Interviewer: The target is a bacterial DUF2200 domain-containing protein: MNQDDKMAQLTFATVYPLYVAKLARKNRSQAELDQVIQWLTGYSPAEIAAMKINPELTLESFFDQAPQMNPNRSLITGSICGVKVQKIQDPLVQNVRYLDKLVDNLYKGKSIEKVLFK

The starting antibody Fv, numbered sequentially along each chain, is: VH: EVQLVQSGAEVKKPGESLKISCKGSGYKFTDVQIGWVRQMPGKGLEWMGIINPVGGLARYSPSFQGQVTISADKSITTAYLQWSSLKASDTAMYYCARFRRFSRPHEFYWGQGTLVTVSS VL: DIVMTQTPLSSPVTLGQPASISCRSSQSLLDSNGIYMLSWLQQRPGQPPRLLIYKASNRFSGVPDRFSGSGAGTDFTLKISRVEAEDVGVYYCMQYFQYPFTFGGGTKVEIK

Folding the sequences together gives this model.
Amino acid sequence: MNQDDKMAQLTFATVYPLYVAKLARKNRSQAELDQVIQWLTGYSPAEIAAMKINPELTLESFFDQAPQMNPNRSLITGSICGVKVQKIQDPLVQNVRYLDKLVDNLYKGKSIEKVLFK
Amino acid sequence: EVQLVQSGAEVKKPGESLKISCKGSGYKFTDVQIGWVRQMPGKGLEWMGIINPVGGLARYSPSFQGQVTISADKSITTAYLQWSSLKASDTAMYYCARFRRFSRPHEFYWGQGTLVTVSS
Amino acid sequence: DIVMTQTPLSSPVTLGQPASISCRSSQSLLDSNGIYMLSWLQQRPGQPPRLLIYKASNRFSGVPDRFSGSGAGTDFTLKISRVEAEDVGVYYCMQYFQYPFTFGGGTKVEIK
Repeated sequence: MNQDDKMAQLTFATVYPLYVAKLARKNRSQAELDQVIQWLTGYSPAEIAAMKINPELTLESFFDQAPQMNPNRSLITGSICGVKVQKIQDPLVQNVRYLDKLVDNLYKGKSIEKVLFK
Repeated sequence: EVQLVQSGAEVKKPGESLKISCKGSGYKFTDVQIGWVRQMPGKGLEWMGIINPVGGLARYSPSFQGQVTISADKSITTAYLQWSSLKASDTAMYYCARFRRFSRPHEFYWGQGTLVTVSS
Repeated sequence: DIVMTQTPLSSPVTLGQPASISCRSSQSLLDSNGIYMLSWLQQRPGQPPRLLIYKASNRFSGVPDRFSGSGAGTDFTLKISRVEAEDVGVYYCMQYFQYPFTFGGGTKVEIK
């Protein structure tokens, strides 16, 4: 099973608490994580609250169902796990890595305003 | 092969309730979106809404919000479109459709349609 | 909501001749990676719609190569290089850039 197939099988409910734990190590809040998710996907806070506890919602479905993937997500550049996010060809993998990169920017100390290109 | 089979034609009177169905096969029901599309007689296509079959999350086009209920039962691989009180203006052909937006492969498959006639 | 405007409303065509259908969106359908989130659908008389083109220019599996899609910005075109009798029907563009998804008003292709 290649990395793209493994990524498609991950669920949002598995990934979300891992992000919360990562950010908590740098005193970044769950509220900031939710702002990132809302900015990237157009999901509402109520939708995020429901999806983060849904054990059957795959990342594939999570991104396919997004109200509006932010077109400014193309401004996200740089590397995560040795791969430049702007160069990723598979749309699912790229959207996952966009989220990864935004969370990593919070983790590294960028203000929420700078992370969201405000 | 992907198939979407809809329930049969309906003839109803204004004020009656109705629930029509769309049964899927040939794919995992829970890993795609199911949408509903209206086509009024002699008119074009209108997207009504879409559902994630897992967790029952539905998203409606604004003109249909509060007018219909979209639901799913993953245990029998079926999506539903439901009216609590039909109007004559609900007379139309209703299609269900399986859609994949960002996922590979791209897919957009349609059911055969369910004709709903509402007349007094 | 994104408004999709199709022209012409009707396109009578001689067998073997080309047809061209235009679709304009009220805003850009450009997603990241330079992909336009636009589909073309065919609805033959008495049948459900079927997918012809996605991402503005990609033919769906099993669609004949006489169908092609093109476009940039807000302006998109479906071309049929040589119309056949089986191509009679109504053609729709649809944006899937954002919810709610929206359709153009349709273009009827018929043999004259």

Designer: All structures and outcomes here are computed, not measured experimentally.

Interviewer: Heavy-chain Asn52 rests against target Gln65, and heavy-chain Arg104 forms a salt bridge with target Asp90. If I introduce p.Asn52Arg/p.Arg104Trp, does predicted binding go down?

Designer: Yes, it drops. Arg52 hydrogen-bonds to target Ser61, but Trp104 only grazes target Asp90 and Pro91. Losing the charge pair may contribute.

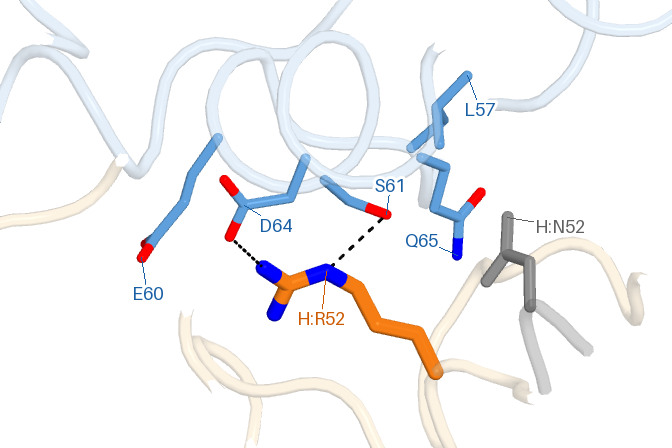
Heavy-chain p.Asn52Arg, old side chain gray and new orange, with target Ser61 and Gln65 in blue. The close-ups each come from a single predicted structure, whose polar contacts are dashed; the description keeps to bonds found in a majority of the models.

Interviewer: Light-chain Tyr99 lies against target Gln65, Ala66 and Pro67. Gain, loss or no change from p.Tyr99Trp?

Designer: Essentially no predicted change, so the starting design remains our template. Tryptophan keeps the backbone hydrogen bond and packing with target Pro67; extra ring area apparently adds little.

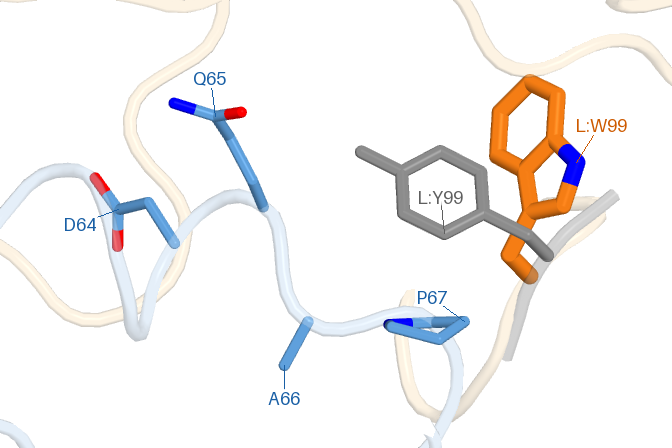
Light-chain p.Tyr99Trp with target Gln65 and Pro67.

Interviewer: Heavy-chain Arg101 contacts target Asp64 and the Ala66 backbone; light-chain Ser32 hydrogen-bonds to target Arg73. Is p.Arg101Leu/p.Ser32Phe better, worse or the same as the template?

Designer: Far worse, by prediction. No reliable binding arrangement emerges, so contacts cannot explain it, though both substitutions replace hydrogen-bonding side chains with hydrophobic ones.

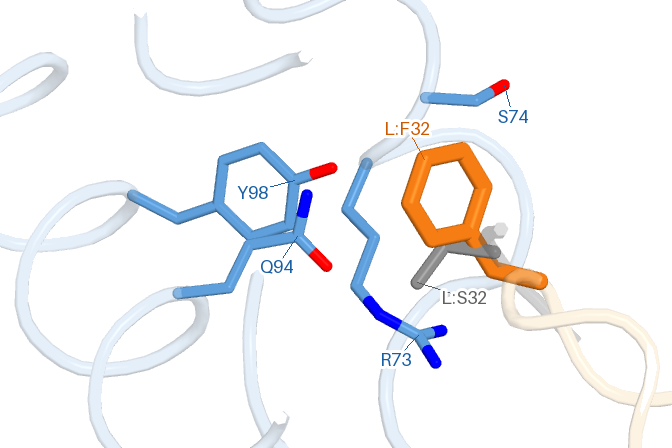
Light-chain p.Ser32Phe with target Arg73 and Gln94.

Interviewer: Heavy-chain Arg59 pairs with target Glu47 and, like light-chain Tyr99, touches target Pro67. Does p.Arg59Thr/p.Tyr99Phe outperform the template?

Designer: No, it is predicted to underperform. Phe99 keeps the backbone bond, but Thr59 hardly reaches target Glu47. The missing salt bridge and reduced packing could both matter.

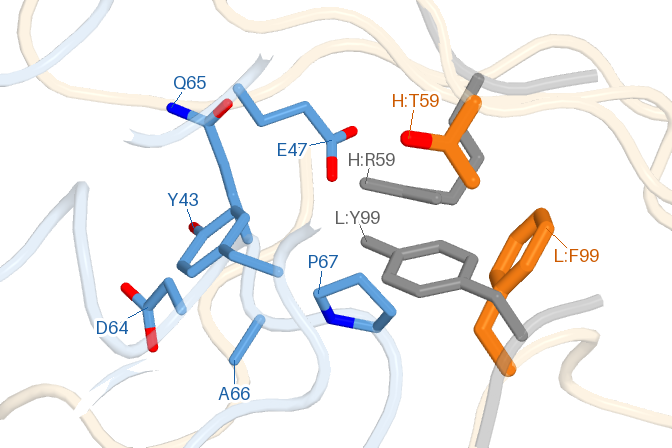
Heavy-chain p.Arg59Thr and light-chain p.Tyr99Phe with target Glu47 and Pro67.

Interviewer: Where does light-chain p.Tyr99His land, replacing that same ring along target Gln65 to Pro67?

Designer: Above the template in predicted binding, so it takes over. His99 retains target Gln65 and Pro67, while heavy-chain Gln33 and the Leu57 backbone gain hydrogen bonds to target Gln65. A smaller polar residue may let neighboring loops settle better.

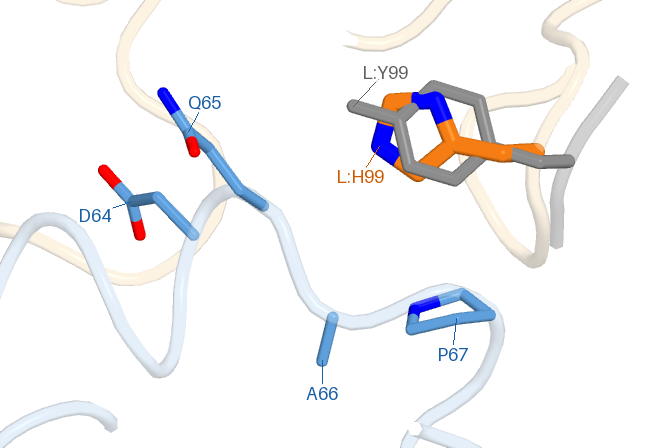
Light-chain p.Tyr99His with target Gln65 and Pro67.

Interviewer: Heavy-chain Asp31 hydrogen-bonds to target Thr58 and Ser61; light-chain Ser32 now leans on target Arg73 and Ser74. With p.Asp31Asn/p.Ser32Asn, does predicted binding fall?

Designer: No, it rises, and both carry forward. Asn31 keeps its hydrogen bonds, while Asn32 bonds to target Arg73, Gln94 and Tyr98. An amide both donates and accepts hydrogen bonds, which probably suits this polar patch, but neither substitution is isolated.

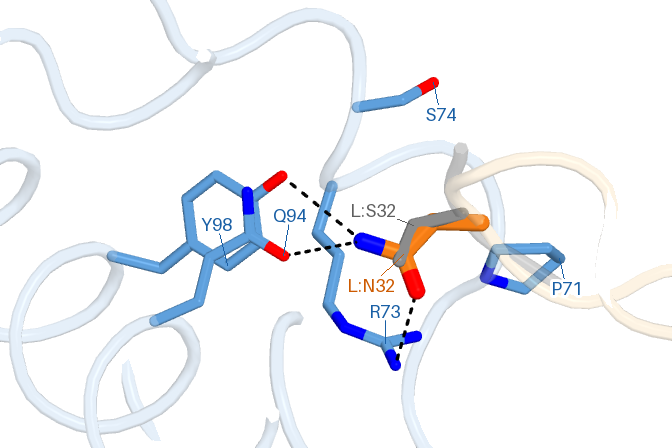
Light-chain p.Ser32Asn with target Arg73, Gln94 and Tyr98.

Interviewer: Heavy-chain Phe102 nestles against target Phe63, Asp64 and Met69; light-chain His99 holds target Pro67. Gain, loss or no change from p.Phe102Tyr/p.His99Gln?

Designer: A predicted gain, and both join the template. Tyr102 stays against target Phe63 and Met69. Gln99 adds hydrogen bonds to the target backbone at Gln65 and Ala66, a plausible contribution from its flexible amide.

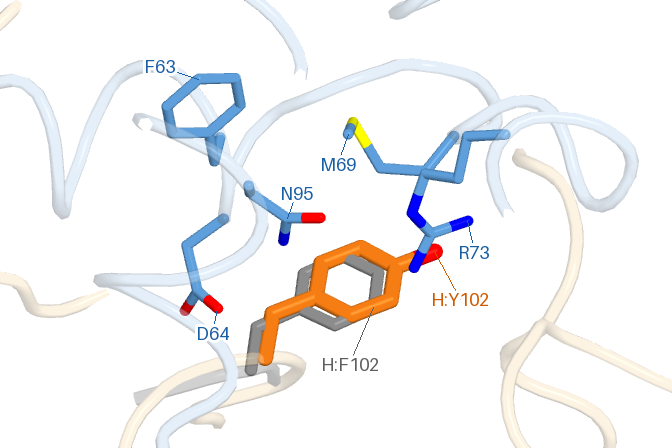
Heavy-chain p.Phe102Tyr with target Phe63 and Met69.

Interviewer: Heavy-chain Gly55 skims target Asn54; light-chain Asp31 pairs with target Arg73. Is p.Gly55Thr/p.Asp31Glu better, worse or the same?

Designer: Worse, as modelled. Thr55 meets target Leu57 and Glu31 keeps the salt bridge, but light-chain Asn32 loses its hydrogen bond to target Arg73. The longer acid may disturb that network.

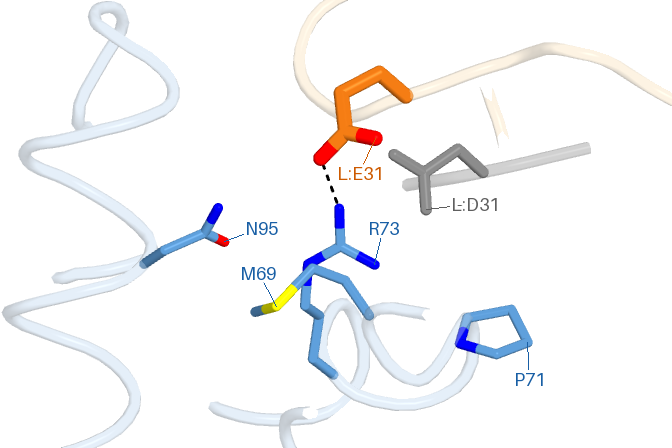
Light-chain p.Asp31Glu with target Pro71 and Arg73.

Interviewer: Light-chain Asp31 pairs with target Arg73, and light-chain Gln99 grips the target backbone. Does p.Asp31Glu/p.Gln99His outperform the template?

Designer: No, predicted binding is far weaker. Glu31 keeps its bridge and adds contacts with target Pro91 and Asn95, but His99 lacks the bonds to target Gln65 and Ala66. The additions apparently cannot compensate.

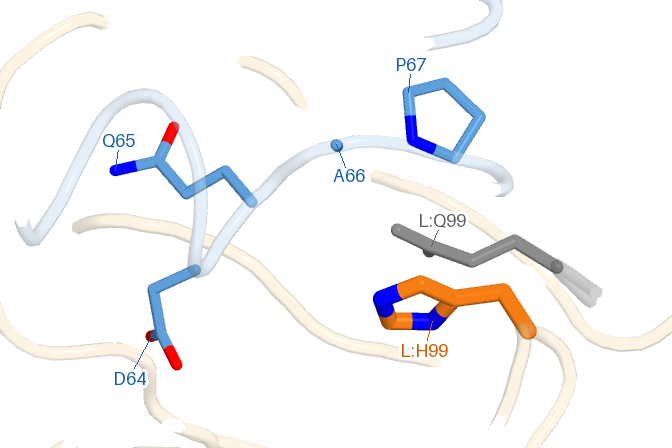
Light-chain p.Gln99His with target Gln65 and Ala66.

Interviewer: Where does light-chain p.Asp31Glu alone land, lengthening the partner of target Arg73?

Designer: Below the template, by prediction. The bridge survives, but light-chain Asn32 again loses its bond to that arginine, suggesting that length matters alongside charge. The drop is milder than with histidine at light-chain 99, which supports glutamine there.

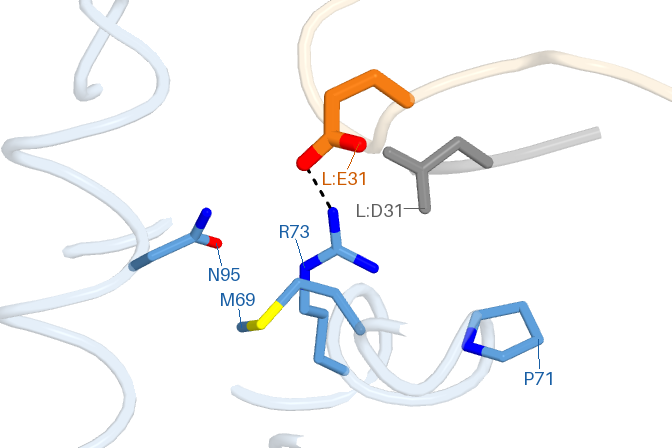
Light-chain p.Asp31Glu with target Arg73 and Asn95.

Interviewer: Heavy-chain Asn31 now only brushes target Glu60 and Ser61; heavy-chain Gln33 rests on target Gln65. If I introduce p.Asn31Arg/p.Gln33Arg, does predicted binding go down?

Designer: Yes, sharply. Arg31 grazes target Glu60, and Arg33 lies against target Asp64 and Gln65. Neither forms a salt bridge, so their bulk and charge may cost more than they return.

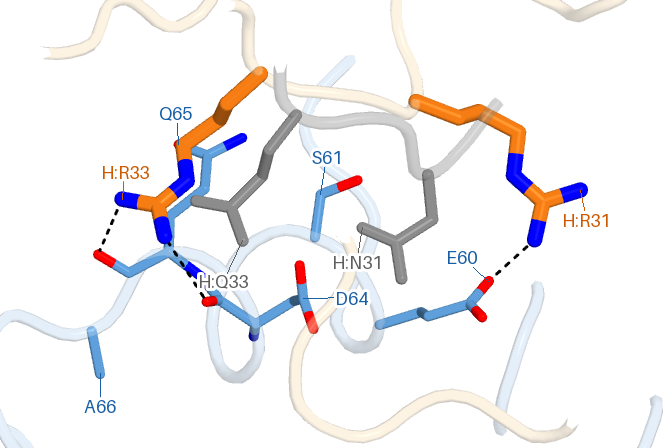
Heavy-chain p.Asn31Arg/p.Gln33Arg with target Glu60, Asp64 and Gln65.

Interviewer: Heavy-chain Leu57 scarcely meets target Gln65; light-chain Asn33 hydrogen-bonds to target Gln94. Gain, loss or no change from p.Leu57Tyr/p.Asn33Ser?

Designer: No appreciable predicted change, so the template stays. Tyr57 settles against target Glu47, while Ser33 gives up the bond and just brushes target Ser74. The effects may cancel.

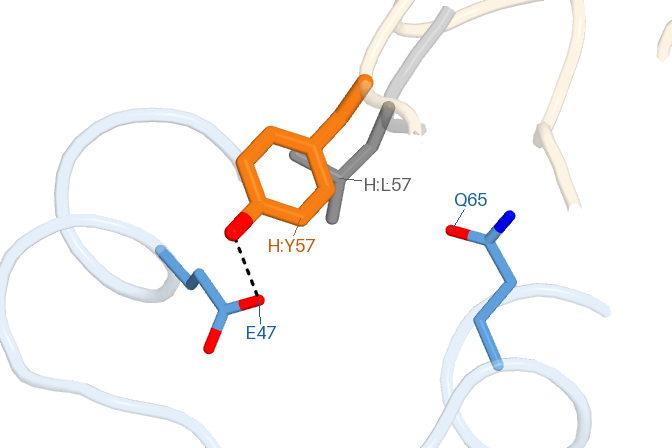
Heavy-chain p.Leu57Tyr with target Glu47 and Gln65.

Interviewer: Heavy-chain Tyr102 covers target Phe63 and Met69; light-chain Asn32 bonds to target Arg73, Gln94 and Tyr98. Is p.Tyr102Trp/p.Asn32Ser better, worse or the same?

Designer: Far worse, as computed. Trp102 keeps the packing and adds a bond to the target Phe63 backbone, but Ser32 loses target Gln94 and Tyr98, and light-chain Asn33 also loses its bond. The thinner network, the bulkier ring or both may be responsible.

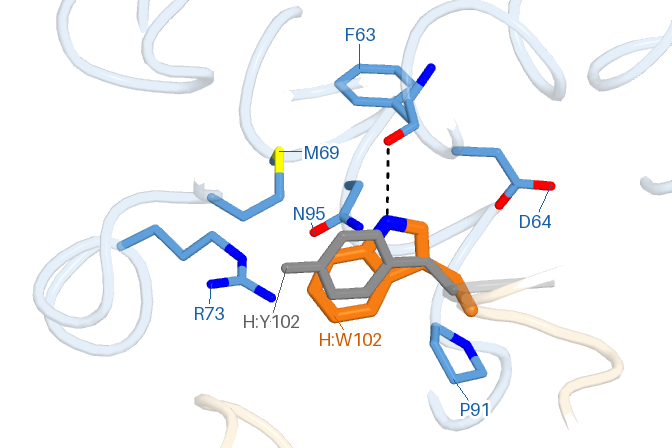
Heavy-chain p.Tyr102Trp with target Phe63 and Met69.

Interviewer: Light-chain Asn33 hydrogen-bonds to target Gln94. Does p.Asn33Leu outperform the template?

Designer: No, it is predicted to underperform. Leucine touches target Gln94 but its similarly sized side chain cannot hydrogen-bond, which suggests this spot prefers polarity.

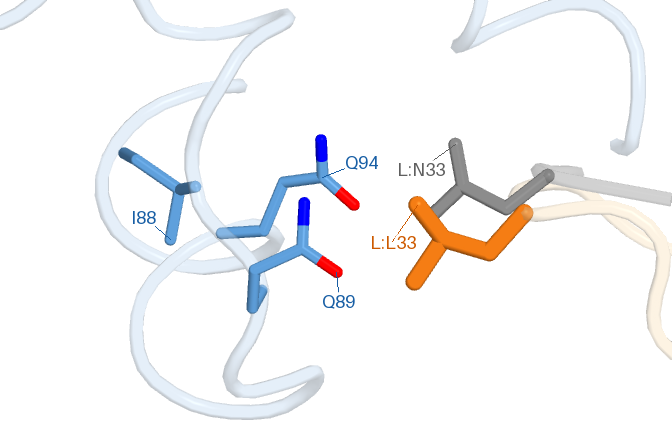
Light-chain p.Asn33Leu with target Gln94.

Interviewer: Heavy-chain Tyr102 sits on target Phe63 and Met69, and light-chain Phe97 on target Gln68 and Pro71. Where does p.Tyr102Phe/p.Phe97Val land?

Designer: About on par in predicted binding, so neither is kept. Phe102 preserves the packing and touches target Asp64, while Val97 only skims target Pro67 and Gln68. The hydroxyl and the light-chain ring both seem dispensable, unless opposing effects cancel.

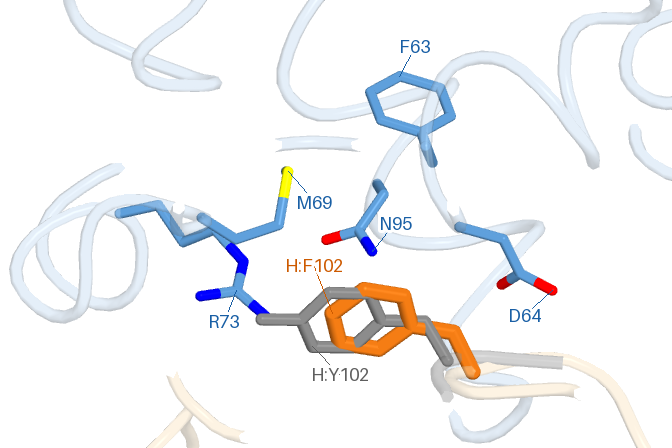
Heavy-chain p.Tyr102Phe with target Phe63, Asp64 and Met69.

Interviewer: Heavy-chain Asn31 brushes target Glu60 and Ser61; heavy-chain Ser103 hydrogen-bonds to that glutamate. With p.Asn31Thr/p.Ser103Thr, does predicted binding fall?

Designer: Yes, it drops. Thr31 hardly reaches target Ser61, and Thr103 trades the bond for packing against target Asp64. Its added methyl may misdirect the hydroxyl, though the pair leaves the cause uncertain.

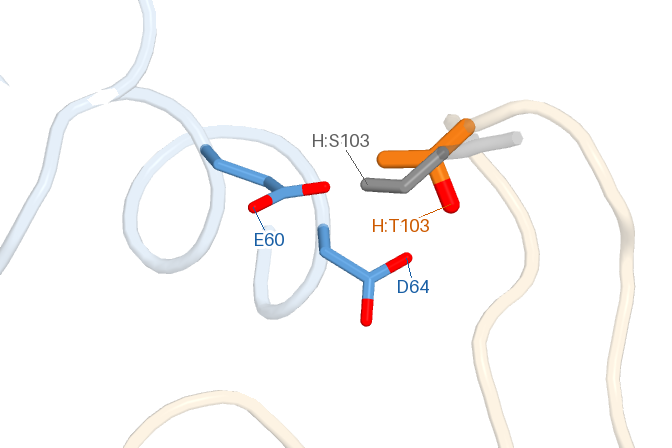
Heavy-chain p.Ser103Thr with target Glu60 and Asp64.

Interviewer: Which design is best overall?

Designer: The one carrying heavy-chain p.Asp31Asn/p.Phe102Tyr and light-chain p.Ser32Asn/p.Tyr99Gln. It has a confidently modelled interface and is predicted to bind far better than the start: VH: EVQLVQSGAEVKKPGESLKISCKGSGYKFTNVQIGWVRQMPGKGLEWMGIINPVGGLARYSPSFQGQVTISADKSITTAYLQWSSLKASDTAMYYCARFRRYSRPHEFYWGQGTLVTVSS VL: DIVMTQTPLSSPVTLGQPASISCRSSQSLLDNNGIYMLSWLQQRPGQPPRLLIYKASNRFSGVPDRFSGSGAGTDFTLKISRVEAEDVGVYYCMQYFQQPFTFGGGTKVEIK

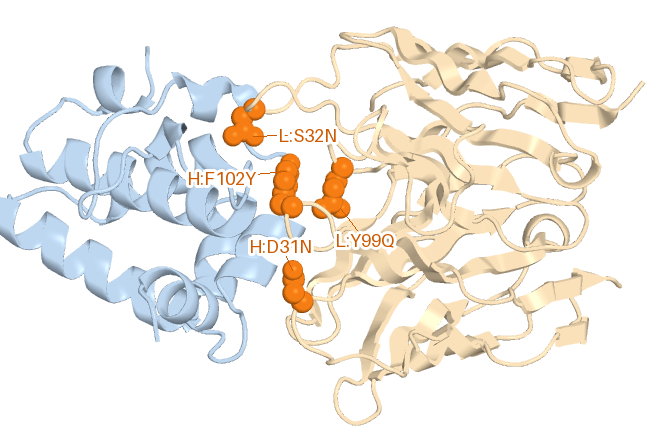
The final complex, target pale blue and binder pale orange, with substituted side chains as orange spheres.

Interviewer: What does this target want from a binder?

Designer: The predictions favor an aromatic contact amid well-fitted polar ones. Heavy-chain 102 suits tyrosine or phenylalanine against target Phe63 and Met69. The light-chain loops favor amides: Gln99 for the target backbone at Gln65 and Ala66, Asn32 for target Arg73, Gln94 and Tyr98, and Asn33 for target Gln94.

They also favor keeping the charge pairs: heavy-chain Arg59 and Arg104 with target Glu47 and Asp90, and light-chain Asp31 with target Arg73. Heavy-chain Lys74 and Arg100 pair with target Glu56 and Glu60, though no variant tests them, and heavy-chain Arg101 and Ser103 add hydrogen bonds.

The clearest things to avoid are glutamate at light-chain 31 and leucine at light-chain 33. Paired substitutions also argue, less directly, against arginines at heavy-chain 31 and 33, and against trading polar contacts for hydrophobic bulk.